A nanobody against an OmpR family regulator from Nocardioides

We begin with a nanobody of 123 residues: DVQLVESGGGLVQPGGSLRLSCVASGFAIRKNDVGWVRQAPGKGLEWVSYILTSGRTLYADSVEGRFAISRDNAKNTLYLQMNRLKPEDTAVYYCAKEYFGGDDDDDLLVGIAGQGTQVTVSS

Its target is a DNA-binding response regulator of the OmpR family from Nocardioides, possibly just one domain of it: MVTPGRILVAERDPELLELVVPVLRLAGHRVTAARDGLQALGLWRNQPFDLVVLGMVLPRLTGLEVLHELRADAERTQSAVIMLSSLGTREEVRTAVLAGADEVLATPFTVQVLRTRVEELLAERALVGAST

Folding the sequences together gives this model.
């Protein structure tokens, strides 16, 4: 069973968004797209998201800066975060995990791999919420 | 209700300075991303500067190094110090709560509640 989720996808590359967003929507998720880090943060602060797919390089706020702001927010319900790593270096992955990312995917990746990881995290989040 | 009341605009010569103020009510400035946008005559909204809940400040390239955003959380007030003003800074300046602009920065859908304050830079 697919667990429907509210997903924010923040990525500066419009071609990547045009591949990812429709696949997640066809899977039954409600997907909001942003191409800018400040836009992504503003969306996240004003509506609930179960999961954020977050590119590392974004205008105005980088992906790591957005992640920092999300994790520092004590008022809002936290989201699962998948970071999309363009360089894939061990340092970049370690930095993202230490900043609070739940998953790091190196580019290039297939859209189906991303969908699988999204759905696994959404399912895990649903199980944790049920135990409270 | 959320209210934002801007003040401090006026007429200045090029190279002059102004300090804008924005008093917020209905929400705490410390708990929100807040900032300034402006609208020049006949133009869309332009993002100018924001201060995030963490205290991090952001500036548009056109104003970086000339403008300084700050806040006083005890007074629930946001400030914009504008130095070395240029004719292209002429606009109505609005205080804004949280920025939602998509690919088009002309539209702030949430958080603009004030009337704006006119800044005119004229020789």
């Amino acid at each position: 069973m697919v667990t429907p989720g509210r997903i924010l996808v923040a990525e500066r590359d419009p071609e990547l968004l045009e591949l990812v967003v429709p696949v997640l929507r066809l899977a039954g998720h409600r997907v909001t797209a942003a191409r800018d880090g400040l836009q992504a943060l503003g969306l996240w602060r004003n509506q609930p998201f179960d999961l954020v797919v977050l590119g590392m390089v974004l205008p105005r706020l980088t992906g790591l800066e957005v992640l920092h702001e999300l994790r520092a927010d004590a008022e809002r319900t936290q989201s699962a975060v998948i970071m999309l790593s363009s360089l894939g270096t061990r340092e970049e992955v370690r930095t993202a995990v230490l900043a609070g990312a739940d998953e790091v995917l190196a580019t290039p990746f297939t859209v189906q791999v991303l969908r699988t990881r999204v759905e696994e995290l959404l399912a895990e989040r649903a199980l944790v919420g049920a135990s409270t | 209700d959320v209210q934002l009341v801007e003040s401090g605009g006026g007429l200045v010569q090029p190279g002059g300075s102004l300090r804008l103020s924005c008093v917020a009510s209905g929400f705490a400035i410390r708990k929100n991303d807040v900032g300034w946008v402006r609208q020049a005559p006949g133009k869309g909204l332009e993002w100018v500067s924001y201060i995030l809940t963490s205290g991090r400040t952001l500036y548009a390239d056109s104003v970086e190094g000339r403008f300084a955003i700050s806040r006083d959380n005890a007074k629930n007030t946001l400030y914009l110090q504008m130095n070395r003003l240029k004719p292209e800074d002429t606009a109505v300046y609005y205080c804004a709560k949280e920025y939602f602009g998509g690919d088009d920065d002309d539209d702030l859908l949430v958080g603009i509640a004030g009337q704006g304050t006119q800044v005119t830079v004229s020789s």

Numbering runs sequentially along each chain, not by an antibody scheme. All structures and binding effects here are computed estimates that experiments would have to confirm.

The binder sits across target helices and neighboring loops. Its W47, L52, L58 and Y99 cover a patch formed by the target's L38, L41 and L61, while its F100 rests on the target's G42, L43 and N46. Around them, salt bridges join binder K31, D33, R56, E98, D103 and D105 to target E75, R45, E65, R76, R35 and R60, respectively. Every replacement we consider is in the binder.

1. Y99 rests against the target's L38. Is the Y99->F variant a stronger binder? No, it is predicted to be weaker, and it has no reliable placement on the target. Only a hydroxyl is removed, so that group may matter in this setting, though the contacts do not show why.

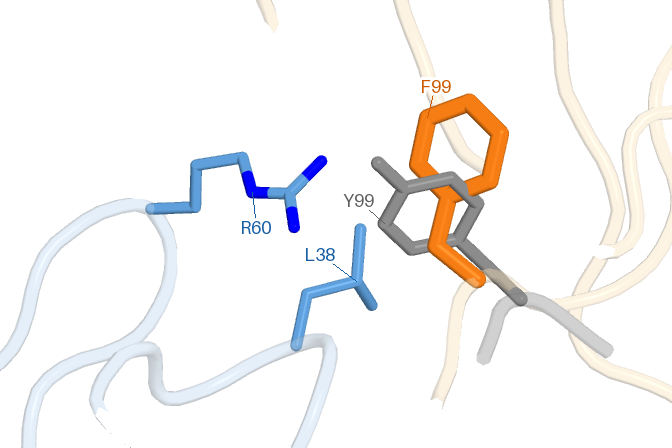
Y99->F, with the old side chain in gray, the new one in orange, and target L38 and R60 in blue. In every panel, a dashed line is a polar contact in that particular model; only those that persist from model to model count as bonds in the text.

2. G102 only grazes the target's Q39. True or false: G102->T would outperform the best design so far, still our starting one. False, the two are predicted to roughly tie, and we keep glycine. T102 finds no lasting partner. Elsewhere, gains such as binder Y50 meeting target L38 may offset binder F100 leaving target G42 and N46.

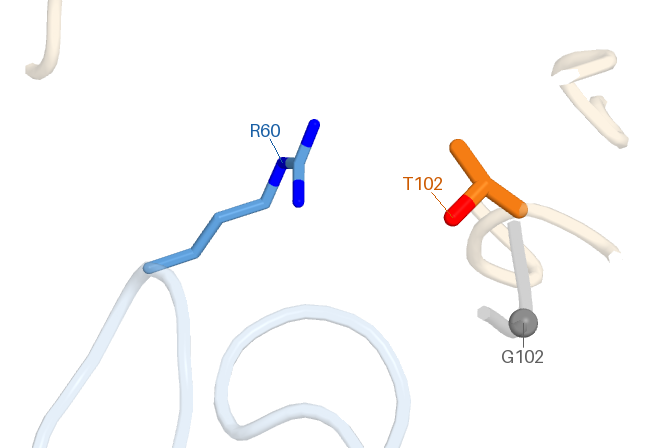
G102->T near target R60, with the old binder laid onto the new pose.

3. S54 donates a hydrogen bond to the target's E69. Can you tell me how binding shifts, if at all, with S54->H? Predicted binding shifts sharply downward, with no dependable pose. A small hydroxyl probably reaches that carboxylate where a bulky ring cannot fit.

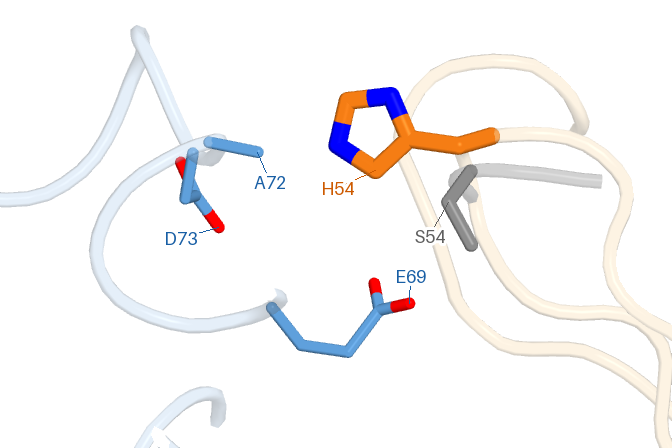
S54->H beside target E69, A72 and D73.

4. K31 forms a salt bridge with target E75, Y99 leans on target L38, and G102 brushes target Q39. If the binder carried K31->H, Y99->F and G102->T, would binding get stronger? No, it is expected to weaken, and the new contacts are uncertain. Y99->F could account for this, having lost alone, but the histidine's effect cannot be separated out.

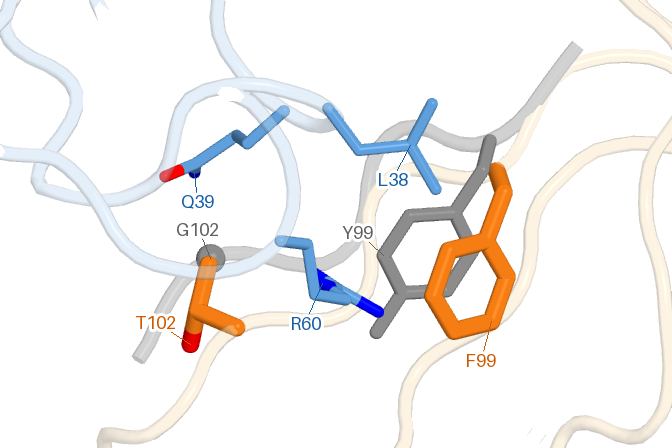
Y99->F and G102->T with target L38, Q39 and R60.

5. G101 makes only glancing contact with the target's Q39. Is G101->D predicted to bind more strongly? No, it appears to bind more weakly and finds no convincing position. The loop may need glycine's flexibility, or may not tolerate another negative charge beside its own run of aspartates.

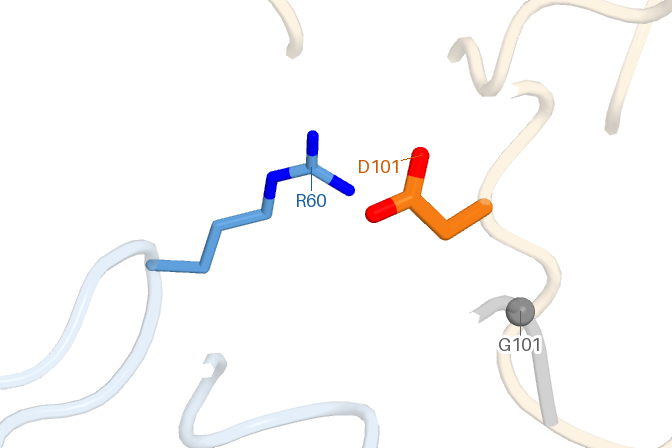
G101->D near target R60.

6. R56 pairs with the target's E65, and F100 lies on its G42, L43 and N46. Does combining R56->E and F100->Y compromise binding? Yes, severely in the prediction, leaving no trustworthy pose. Glutamate facing glutamate would plausibly turn attraction into repulsion, although the tyrosine's added hydroxyl may also contribute.

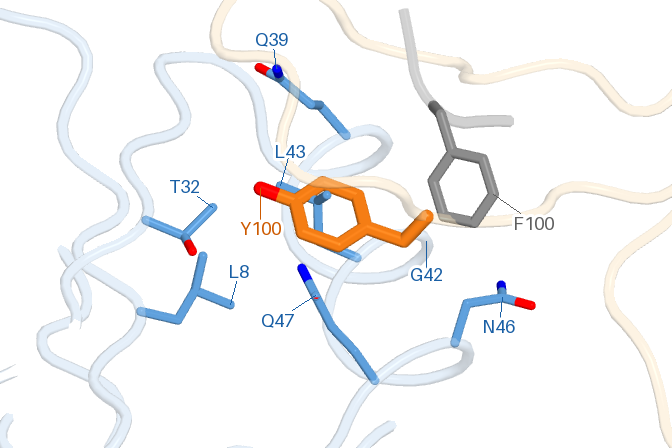
F100->Y laid onto the earlier design's pose, with target L8, T32, Q39, G42, L43, N46 and Q47.

7. S54 hydrogen-bonds to target E69, E98 bonds to target N46 and pairs with target R76, and G101 skims target Q39. Is the variant with S54->R, E98->K and G101->Y a stronger binder? No, it is computed to be far weaker, with its placement unresolved. Lysine would face a positive arginine and two small residues become large, so several causes are plausible.

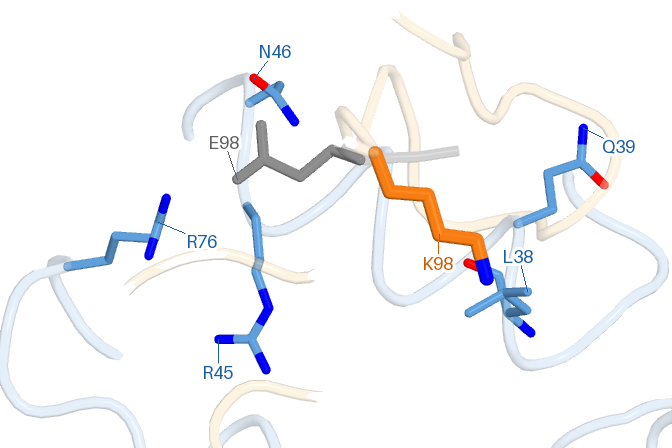
E98->K laid onto the earlier design's pose, with target L38, Q39, R45, N46 and R76.

8. Recall R56's salt bridge to target E65 and G102's light touch on target Q39. True or false: R56->I with G102->A would outperform the best design so far. False, it is predicted to underperform, and no clear pose emerges. Isoleucine cannot supply the charge pair, which is a likely cost, though neither replacement is tried alone.

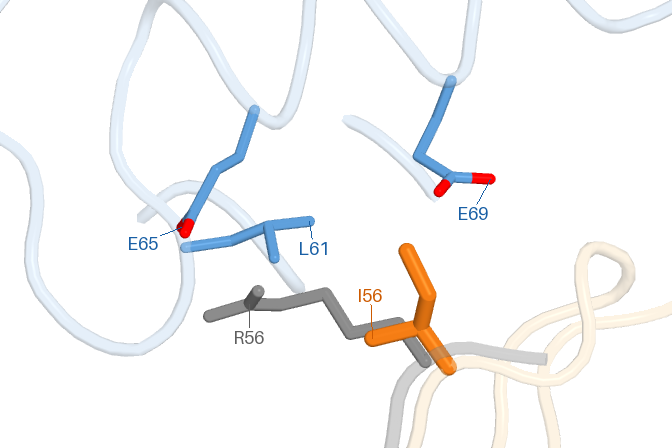
R56->I with target L61, E65 and E69.

9. L58 nestles against the target's L38 and L61. How does binding shift, if at all, with L58->M? It hardly shifts in the prediction, so leucine stays. Methionine keeps target L61 and trades L38 for R60, while binder Y50 picks up target L38 and binder F100 loses target G42 and N46. One greasy side chain seems able to stand in for another here.

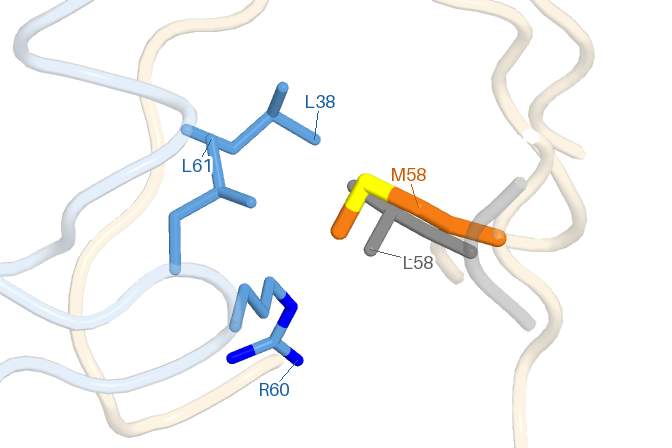
L58->M among target L38, R60 and L61.

10. G101 lies just within reach of target Q39, and V110 has no regular contact with the target. If the binder carried G101->Y and V110->T, would binding get stronger? No, modelled binding weakens, and the pose is in doubt. Every variant so far that replaces G101 has lost, suggesting that glycine suits this loop, though V110->T may share the blame.

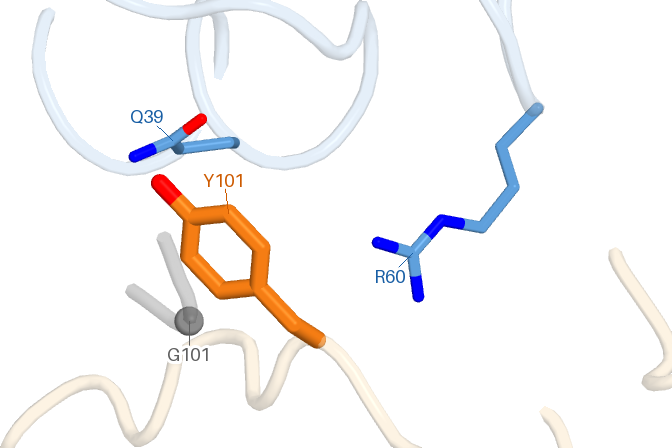
G101->Y laid onto the earlier design's pose, with target Q39 and R60.

11. Still in the starting design, Y99 touches target L38, F100 covers target G42, L43 and N46, and G102 grazes target Q39. Is the variant with Y99->F, F100->L and G102->T predicted to bind more strongly? Yes, it appears to, and all three replacements carry forward. F99 spreads over the target's D36, L38, Q39 and R60, L100 makes a backbone hydrogen bond to target Q39, and T102 has no steady partner. Binder Y50 takes over from L58 against target L38, and binder E98 settles against target N46. Since Y99->F alone loses and G102->T alone ties, leucine may let the loop seat F99 differently, but the credit belongs to the combination.

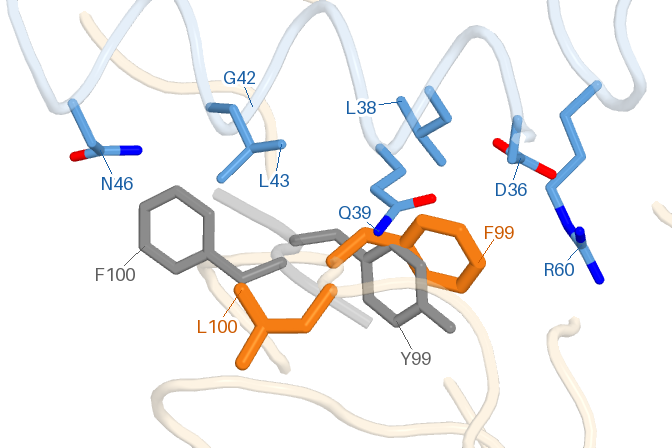
Y99->F and F100->L with target D36, L38, Q39, G42, L43, N46 and R60.

12. T53 both rests on the target's R45 and hydrogen-bonds to it. Does T53->I compromise binding relative to the best design so far? No, it is a predicted improvement, and we keep it. Isoleucine gives up the hydrogen bond but still lies against R45. Arginine has a hydrocarbon stem, and covering it may be worth more than a bond that water could also supply.

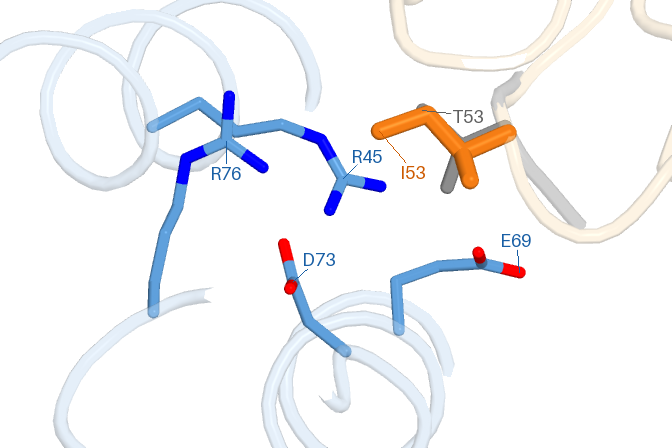
T53->I with target R45, E69, D73 and R76.

13. A28 makes no sustained contact with the target. Is the A28->L variant a stronger binder? No, it is predicted to bind about as well, so alanine stays. Leucine finds no partner either, and its extra bulk presumably has nothing to act on.

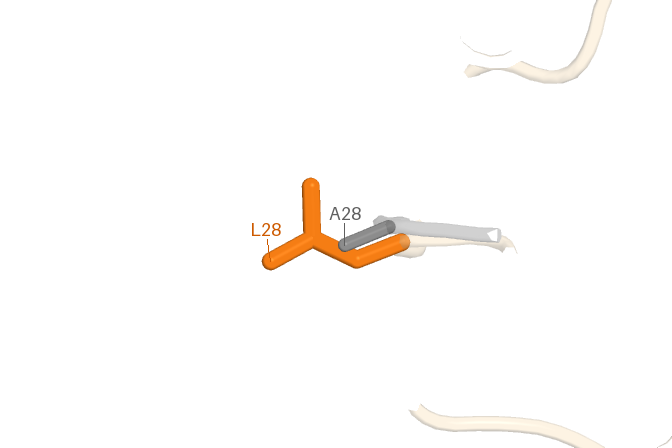
A28->L, with no target residue close enough to draw.

14. E98 has no stable hold on the target in the best design so far. True or false: E98->Y would outperform that design. False, it is expected to underperform. Tyrosine merely brushes target L38 and N46, the pose shifts, and binder K31 comes to rest on target E75. The ring may be nudging the binder from a better position while adding little itself.

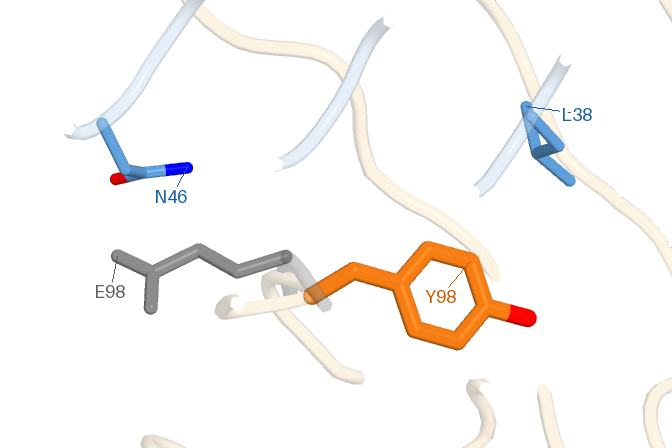
E98->Y with target L38 and N46.

15. L52 fits against target L41, L61 and E69, R56 now forms salt bridges with target E65 and E69, and G101 skims target Q39. Can you say how binding shifts with L52->I, R56->Y and G101->D? It falls steeply in the prediction, and the contacts cannot be read with confidence. G101->D has already lost alone, and removing the positive charge and reshaping a central hydrophobic residue may add to the cost.

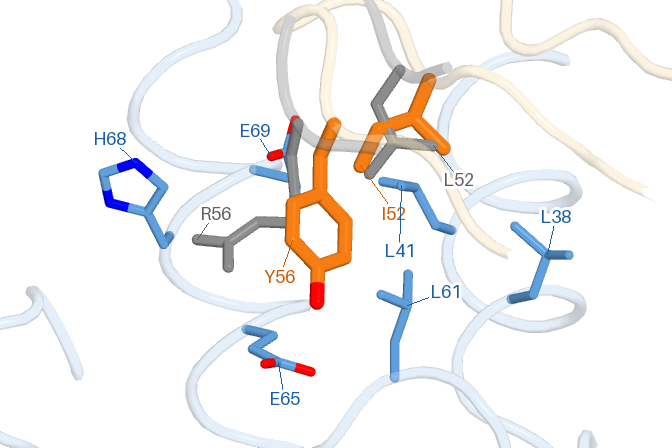
L52->I and R56->Y with target L38, L41, L61, E65, H68 and E69.

16. I53 lies against the target's R45. If the binder carried I53->D, would binding get stronger? No, it is predicted to weaken greatly, with no reliable pose. You might expect a salt bridge to R45, but the target's acidic D73 is also nearby. Aspartate probably sacrifices nonpolar contact while bringing like charges together.

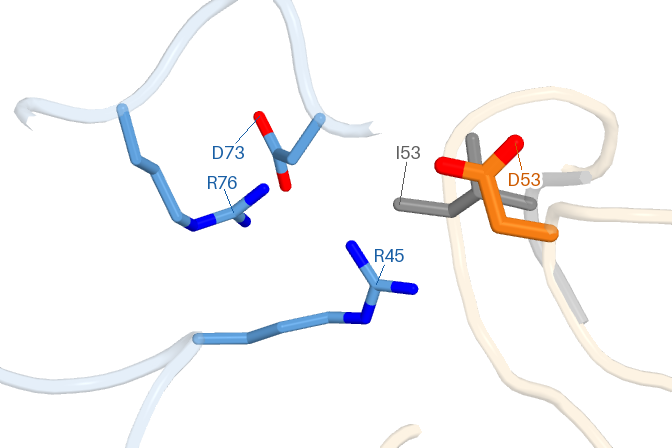
I53->D with target R45, D73 and R76.

17. I29 has no consistent target contact, and K31 now only grazes target E75 and R76. Is the variant with I29->F and K31->H predicted to bind more strongly? Yes, it appears stronger, and both replacements carry forward. H31 rests on target E75 and makes a backbone hydrogen bond to target R76, while binder L100 gains target G42 and L43. F29 finds no target partner but might help shape the loop. This round cannot divide the credit between the two.

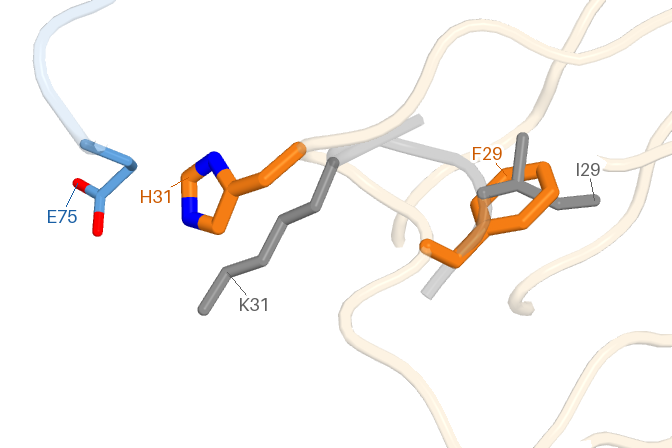
K31->H and I29->F with target E75.

18. H31 engages the target's E75 and R76, and I53 leans on its R45. Does combining H31->G and I53->R compromise binding? Yes, predicted binding suffers badly. G31 loses hold of the target, and R53 gains a salt bridge to target D73 but presses its charge close to target R45. Binder L100 loses target Q39 and L43, although it and binder E98 gain contact with target N46. Repulsion and the lost histidine contacts may both outweigh those gains.

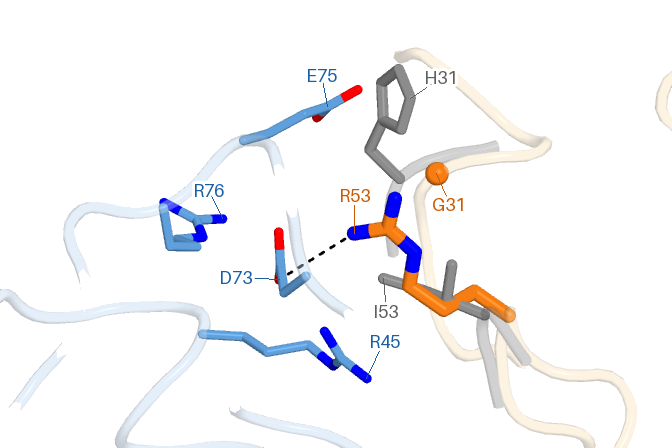
I53->R and H31->G with target R45, D73, E75 and R76.

The best design overall comes from round 17 and is predicted to bind far better than the start, with a confidently modelled interface. It carries I29->F, K31->H, T53->I, Y99->F, F100->L and G102->T.

Here is its sequence: DVQLVESGGGLVQPGGSLRLSCVASGFAFRHNDVGWVRQAPGKGLEWVSYILISGRTLYADSVEGRFAISRDNAKNTLYLQMNRLKPEDTAVYYCAKEFLGTDDDDDLLVGIAGQGTQVTVSS

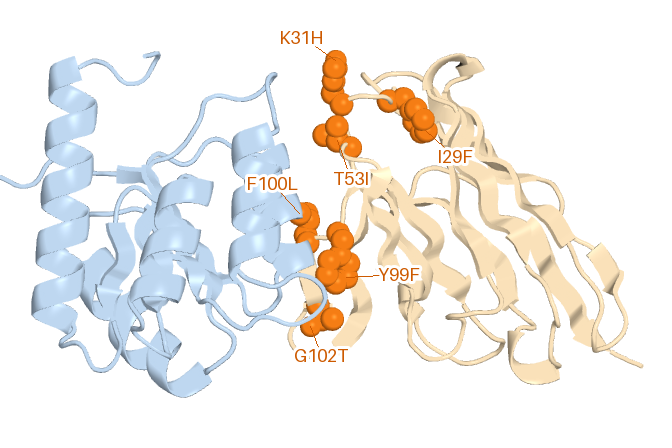
The final complex, with the target in pale blue, the binder in pale orange, and side chains that differ from the start as orange spheres.

So what does this target want from a binder? The predictions favor hydrophobic and aromatic cover for its L38, L41 and L61, supplied by binder W47, Y50, L52, L58 and F99, with methionine tolerated at 58. They favor binder F99 in company with L100, which bonds through the backbone to target Q39 and lies on target G42 and L43. At target R45, they favor a division of labor in which binder D33 supplies the opposite charge and binder I53 a nonpolar surface.

Along the target's acidic edge, the favored binder has a small hydrogen-bond donor, S54, for E69 and a positive side chain, R56, for E65. Its H31, introduced together with F29, meets target E75 and R76.

The predictions argue against aspartate at binder position 53, and probably arginine too, against bulk at 54, against tyrosine at 98, and against replacing G101. Every variant that gives up R56 also fares worse, though always alongside other replacements. Extra bulk where the binder has no steady hold on the target, as at 28 or 102, brings no predicted gain on its own.